Side-chain swaps in a minibinder against a putative Rho GTPase

The target was a putative eukaryotic Rho GTPase, and the starting design was a helical minibinder of 68 residues.

Target sequence: MKTIKCTVLGDGGVGKTSLIVTYTTDVFPDEYIPTCIIDFSKIVLIEKTPVDLKLCDFAKYTDYDRINRLIYQNTDVFVLCFSLVSHTSLDNIVTKWKPEVAYNFPNVPCLLVGTKLDLKYDKNTINKLTTKATHVITTEEGLDAAKSIGAYRYIECSALSQVNLENVFNEAIKIVLAQKSNN

Starting design: GLSKEEKEQLKEARRQQEKILRAVREAEGMSEEDVKELEDAFEKIAKEKDPKDVMKEFFEYLLKFLDQ

Here is the predicted structure of the unmutated complex.
């Protein structure tokens, strides 16, 4: 059975922990998840092929670049997450997260994920953003960002409603399997 | 004594230290003696420092250790 390591990156507050916990347990977590590193494993069937998927999240200690790089070793695919209701989190994908992984792990594919899709169409959220002279990130803006960073896929998802949640990790696995079959 | 919240913080710090050392050992190929030194350092920090500061103090120790 093949083991695939998937490392999930992005700003604090974009919902990386909720994404991983909901995906692995089928339950959206209550508040106050007290974790600095998430280390989960799940067996996933992709076209009847079993894969041991290892998920890693290390958002709390981002100030420790050298330790982060050691933890990211042997990553097969990066999942770069931003919040669909935070332009700052998307900007940081382009200016911080992608450059760091490209510099340290140039041959590892990535995919781009817009989280909190449940809030993208929420009228109260839209009104708050408009009041602050900003807006929900459009699918076109997300696709343009994915193209600019060379991401293999762009996916919008919600851990709360579970829309596209499985698809994020299924696509991550497919990207890795396609690359390994070409070697 | 430690509050209930502080006890949970310390328990989580201990779990995180174990995961970090496993990852670093795999990446760096540390000896058993190196791992033991880092584990002992963590326990000293956990005993002496405020639980909310333990992981920061441990990371600072680990960085200095890796620079040797």
């Amino acid at each position: 059975m093949k083991t695939i390591k998937c490392t999930v990156l992005g700003d604090g507050g974009v919902g990386k922990t909720s994404l991983i916990v909901t995906y692995t347990t089928d339950v959206f977590p209550d508040e106050y998840i007290p974790t600095c590193i998430i280390d989960f494993s799940k067996i996933v069937l992709i076209e009847k092929t079993p894969v041991d998927l290892k998920l890693c999240d290390f958002a709390k200690y981002t100030d420790y670049d050298r330790i982060n790089r050691l933890i990211y070793q042997n990553t097969d695919v990066f999942v770069l997450c931003f919040s669909l209701v935070s332009h700052t989190s998307l900007d940081n994908i382009v200016t911080k997260w992608k450059p760091e992984v490209a510099y340290n792990f140039p041959n590892v594919p990535c995919l781009l994920v817009g989280t909190k899709l449940d809030l993208k169409y929420d009228k109260n959220t839209i009104n708050k953003l408009t009041t602050k002279a900003t807006h929900v990130i459009t699918t076109e803006e997300g696709l343009d960002a994915a193209k600019s960073i060379g991401a293999y896929r762009y996916i919008e998802c919600s851990a709360l409603s579970q829309v596209n949640l499985e698809n994020v990790f299924n696509e991550a696995i497919k990207i890795v399997l396609a690359q390994k079959s070409n070697n | 004594g430690l509050s209930k919240e502080e006890k949970e913080q310390l328990k989580e710090a201990r779990r995180q230290q174990e995961k970090i050392l496993r990852a670093v050992r795999e990446a760096e190929g540390m000896s058993e003696e190196d791992v033991k030194e880092l584990e002992d350092a963590f326990e000293k920090i956990a005993k002496e420092k405020d639980p909310k500061d333990v992981m920061k103090e441990f990371f600072e120790y680990l960085l200095k250790f890796l620079d040797q």

The binder's first helix ran from target P34 and T35, past the strand residues I37 and D39, to L70, I71 and Q73. Its third helix lay against target F58, Y61, Y64, R66 and I67. Salt bridges joined binder R22 to target D39 and binder D67 to target R66. All structures were modeled, so every binding effect here is a prediction, not a measurement. Each variant was compared with the parent sequence, the best design at that point.

The first variant was A23H/E60D. Binder A23 had rested against target I71, while E60 grazed target Y64. The predicted effect was positive, and both swaps were kept. H23 hydrogen-bonded to target K5 and D39 and touched C56 and I71, while D60 hydrogen-bonded to target Y64. Histidine probably suited this mixed polar and nonpolar spot, though either swap could have supplied the gain.

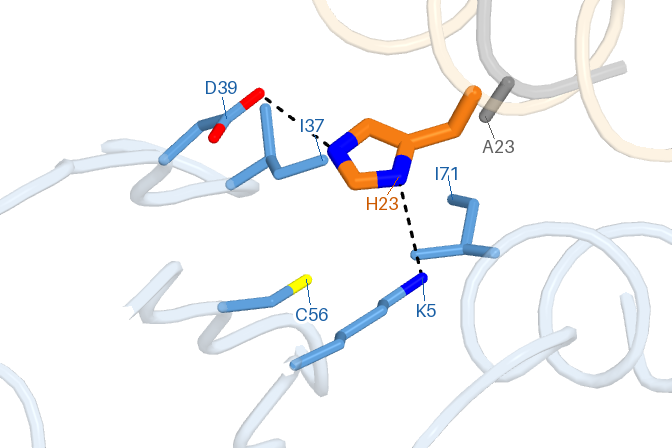
A23H is shown with target K5, I37, D39, C56 and I71, with the old side chain gray, the new one orange and target residues blue. Dashes in these pictures mark polar contacts in a single prediction; the text goes by what most predictions agree on, which may be fewer bonds.

Q16N/A27L/L62Y changed binder residues that had touched target T35 and C36, L70 and Q73, and I67, respectively. The calculation strongly disfavored it. No reliable bound arrangement emerged, so crowding by the larger leucine or tyrosine was only a guess.

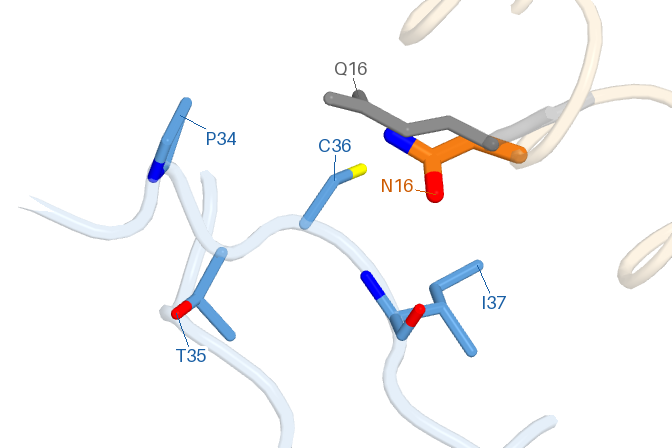
Q16N is shown with target P34, T35, C36 and I37.

Next came E12R/L66F/D67P. Binder E12 had hydrogen-bonded to target T35, L66 had met target L70 and made a backbone hydrogen bond with R66, and D67 had paired with that arginine. Predicted binding was much weaker, and the binder could not be placed with confidence. Proline cannot form the salt bridge and may have disturbed the helix end, but its share was unknown.

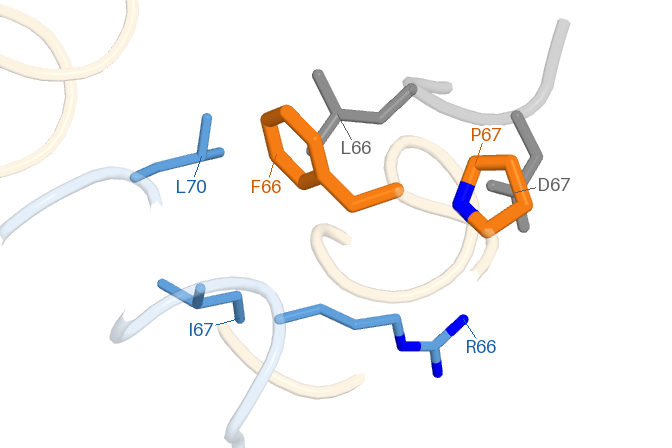
L66F and D67P are shown with target R66, I67 and L70.

In Q16I/E28N/L66A, the original binder glutamine had lain against target T35 and C36, and the glutamate and leucine against target L70. The predicted effect was strongly negative, with no trustworthy complex to inspect. Shortening both side chains around target L70 may have uncovered it.

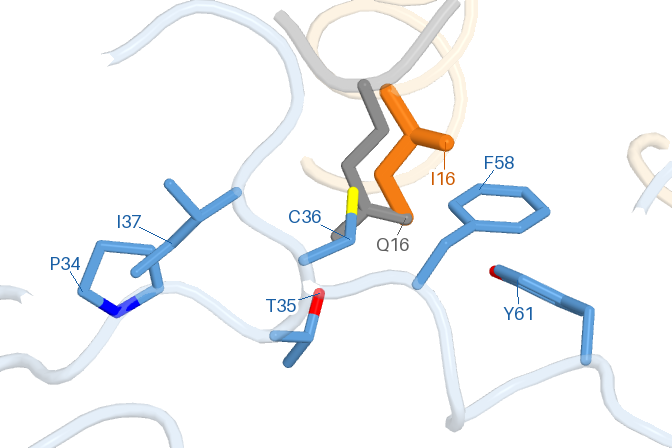
Q16I is shown with target P34, T35, C36, I37, F58 and Y61.

I20R replaced a binder isoleucine nestled among target I37, F58 and I71. This swap alone was predicted to diminish binding sharply, and the docking became uncertain. A long, charged side chain was probably costly to bury among those hydrophobic residues.

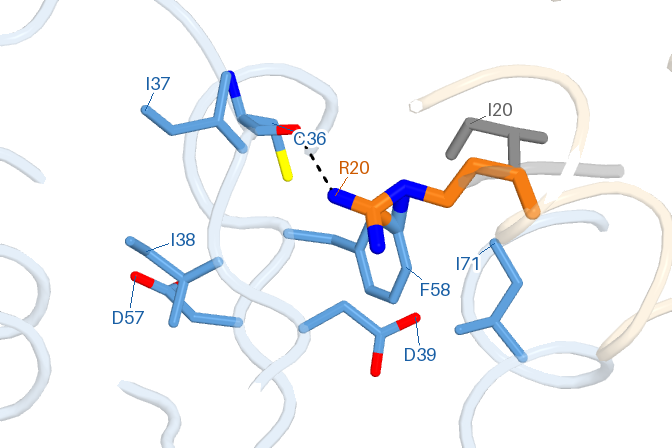
I20R is shown with target C36, I37, I38, D39, D57, F58 and I71.

V24A/E28D/L66W altered three binder residues that all touched target L70, with L66 also bonding through the backbone to target R66. It was heavily disfavored by the calculation and gave no dependable model. Two smaller side chains and one much larger may have spoiled the fit around the target leucine.

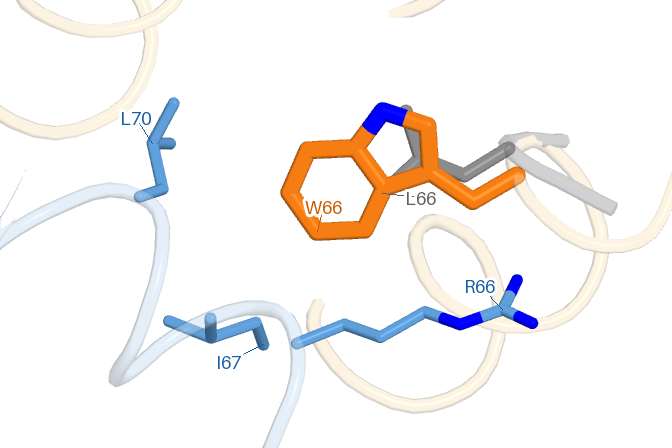
L66W is shown with target R66, I67 and L70.

V24L enlarged the binder valine that sat against target L70. Predicted binding was weaker. The leucine still reached target L70, but binder I20 lost target F58 and binder A27 lost target Q73, suggesting that the extra bulk had nudged the helix.

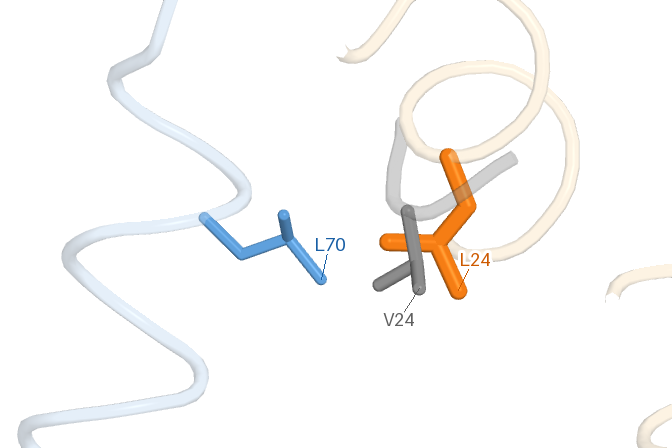
V24L is shown with target L70.

K19F exchanged a binder lysine that had leaned on target I37. The calculation favored the swap, and it entered the parent sequence. The ring kept target I37 and also reached D39, C56, F58 and I71. Binder I20 moved from target I37 and F58 to Y61, and binder A27 left target L70. The phenylalanine likely filled a largely hydrophobic hollow that lysine had left open.

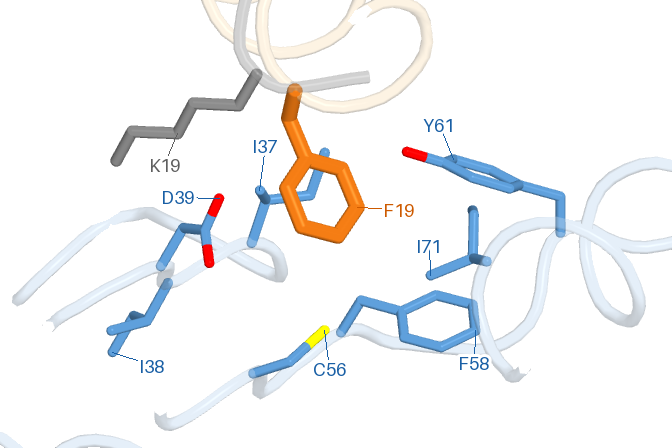
K19F is shown with target I37, I38, D39, C56, F58, Y61 and I71.

F19N then put a small polar residue in place of that ring, which had spanned target I37, D39, C56, F58 and I71. The predicted effect was negative. Asparagine only brushed target I38 and D39, apparently leaving the hollow unfilled.

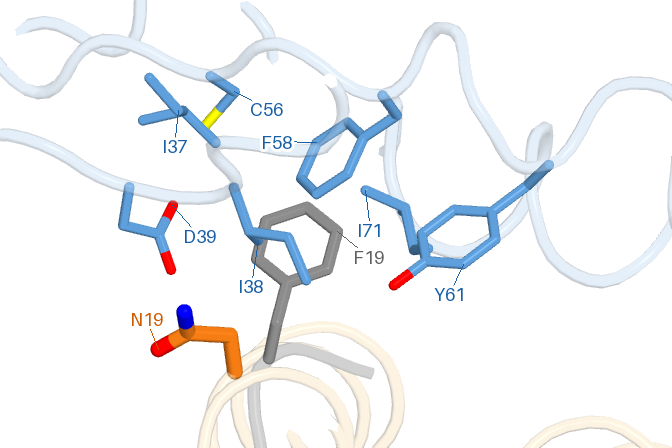
F19N is shown with target I37, I38, D39, C56, F58, Y61 and I71.

E12T/F19R/F59W followed. Binder E12 had by now only skimmed target T35, F19 had occupied the hollow, and F59 had lain against target Y61, Y64 and I67. Predicted binding was far weaker. T12 grazed target P34, R19 hydrogen-bonded to the backbone of target I37 but missed C56, F58 and I71, and W59 traded target Y61 for I37. Binder residues 20, 24 and 27 also lost contacts. Emptying the hollow plausibly contributed, though the swaps could not be separated.

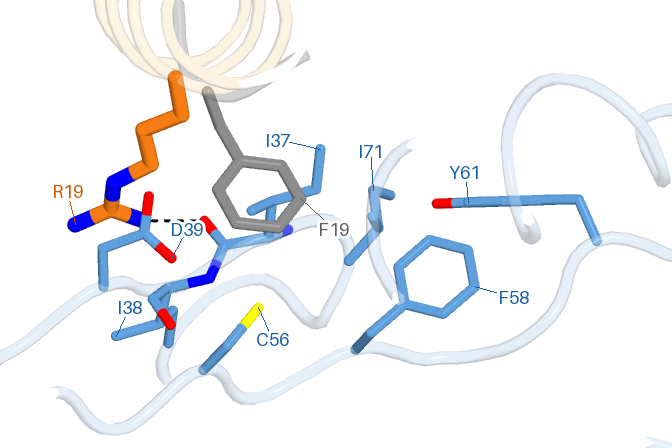
F19R is shown with target I37, I38, D39, C56, F58, Y61 and I71.

R15V/F59L changed a binder arginine with no lasting target contact and the phenylalanine beside target Y61, Y64 and I67. Predicted binding was essentially unchanged, and the parent sequence stayed. V15 touched target C36, and L59 kept the same partners as phenylalanine. An aromatic ring thus seemed dispensable at 59, unless the swaps had offset each other.

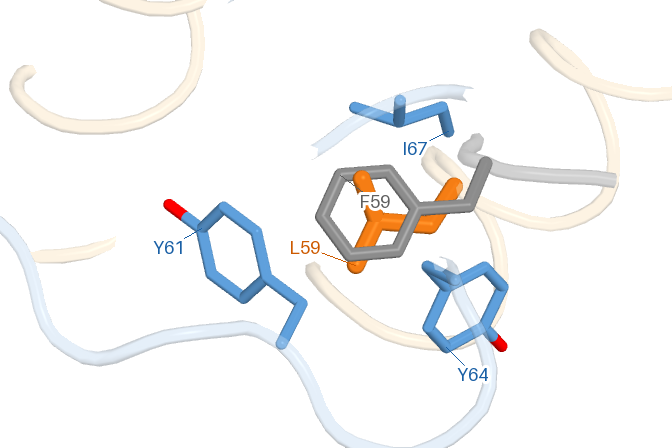
F59L is shown with target Y61, Y64 and I67.

E12R, now on its own, reversed the charge of the binder residue that skimmed target T35. It was predicted to diminish binding. The arginine made only glancing contact with target P34 and C36, which did not explain the loss.

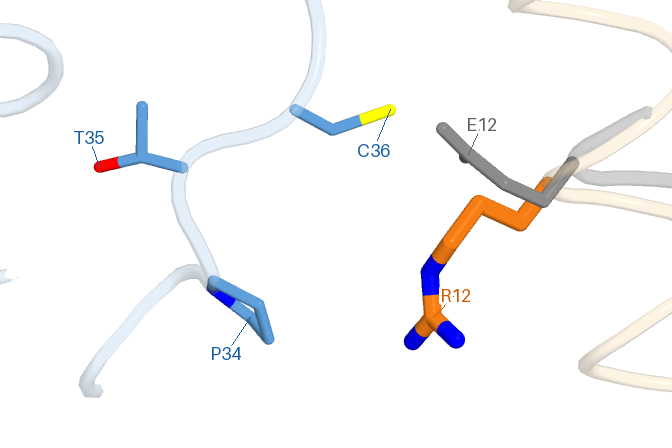
E12R is shown with target P34, T35 and C36.

F19I/K56A replaced the binder ring in the hollow and a lysine lightly touching target Y64. The calculation disfavored the pair. I19 retained target I37 and D39 but not C56, F58 or I71. New hydrogen bonds, from the binder A56 backbone to target Y64 and from binder R15 to target T35 and I37, did not offset the change. Isoleucine, though hydrophobic, was probably too short.

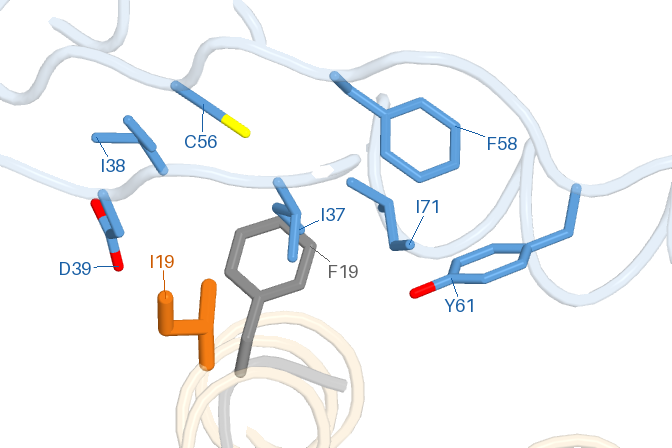
F19I is shown with target I37, I38, D39, C56, F58, Y61 and I71.

In I20V/R22K/A41G, binder I20 had touched target Y61, R22 had paired with target D39, and A41 in the second helix had had no persistent partner. Predicted binding was stronger, and all three swaps were carried forward. V20 kept target Y61, while K22 preserved the salt bridge and also lay against target D39. Binder R15 gained a hydrogen bond to the backbone of target I37, and binder A27 regained target L70. The first helix may have settled more closely, but no single swap could be credited.

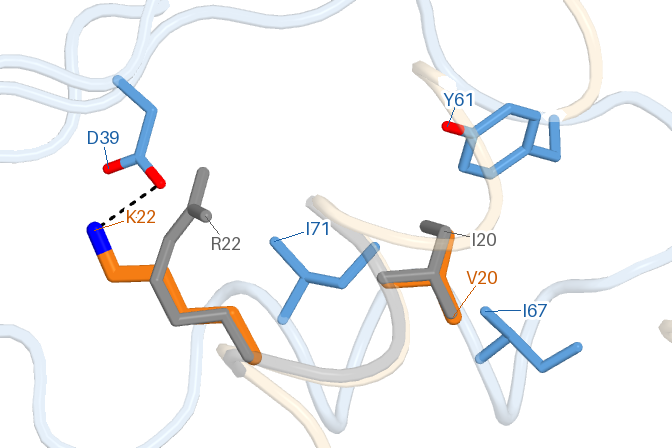
I20V and R22K are shown with target D39, Y61, I67 and I71.

F19V/F59P replaced the binder rings in the hollow and against target Y61, Y64 and I67. The predicted effect was strongly negative. V19 reached only target I37 and D39, P59 exchanged target I67 for T62, and binder L63 also lost target I67. A half-empty hollow and a proline distorting the third helix were both plausible causes.

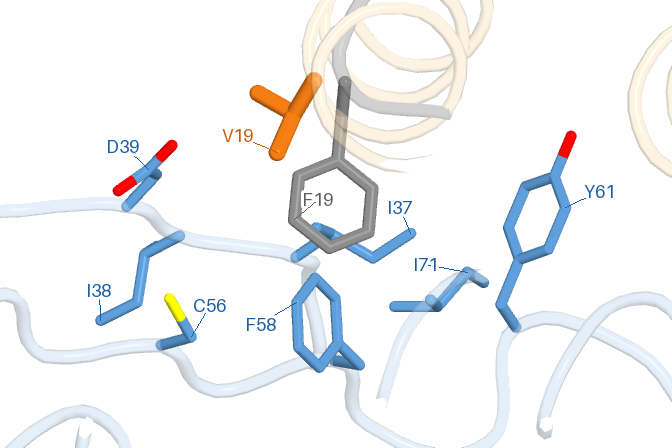
F19V is shown with target I37, I38, D39, C56, F58, Y61 and I71.

The best design overall carried K19F/I20V/R22K/A23H/A41G/E60D. Its interface was modeled with confidence, and its predicted binding was far stronger than that of the start.

Final design: GLSKEEKEQLKEARRQQEFVLKHVREAEGMSEEDVKELEDGFEKIAKEKDPKDVMKEFFDYLLKFLDQ

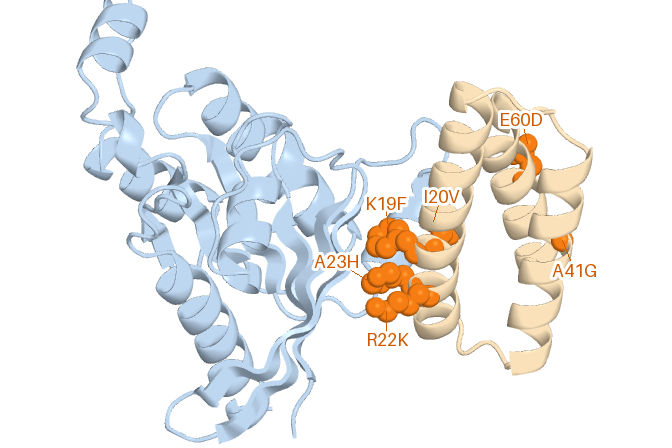
The final complex is shown with the target pale blue, the binder pale orange and side chains that differ from the start as orange spheres.

For this target, the predictions favored above all a phenylalanine at binder position 19, reaching across target I37, C56, F58 and I71. Around it they favored a compact hydrophobic residue at 20 and valine over leucine at 24, against target L70. The best design also had a positive charge at 22 for target D39 and a histidine at 23 bonding to target K5 and D39, though neither was tested alone. Its third helix covered target Y61, Y64 and I67 with hydrophobic residues at 59, 62 and 63, and offered aspartates at 60 and 67 to target Y64 and R66. The predictions argued against arginine at 12 or 20 and against short or polar residues at 19. Proline in the third helix and replacements of binder L66 also warranted caution, although they appeared only in combinations.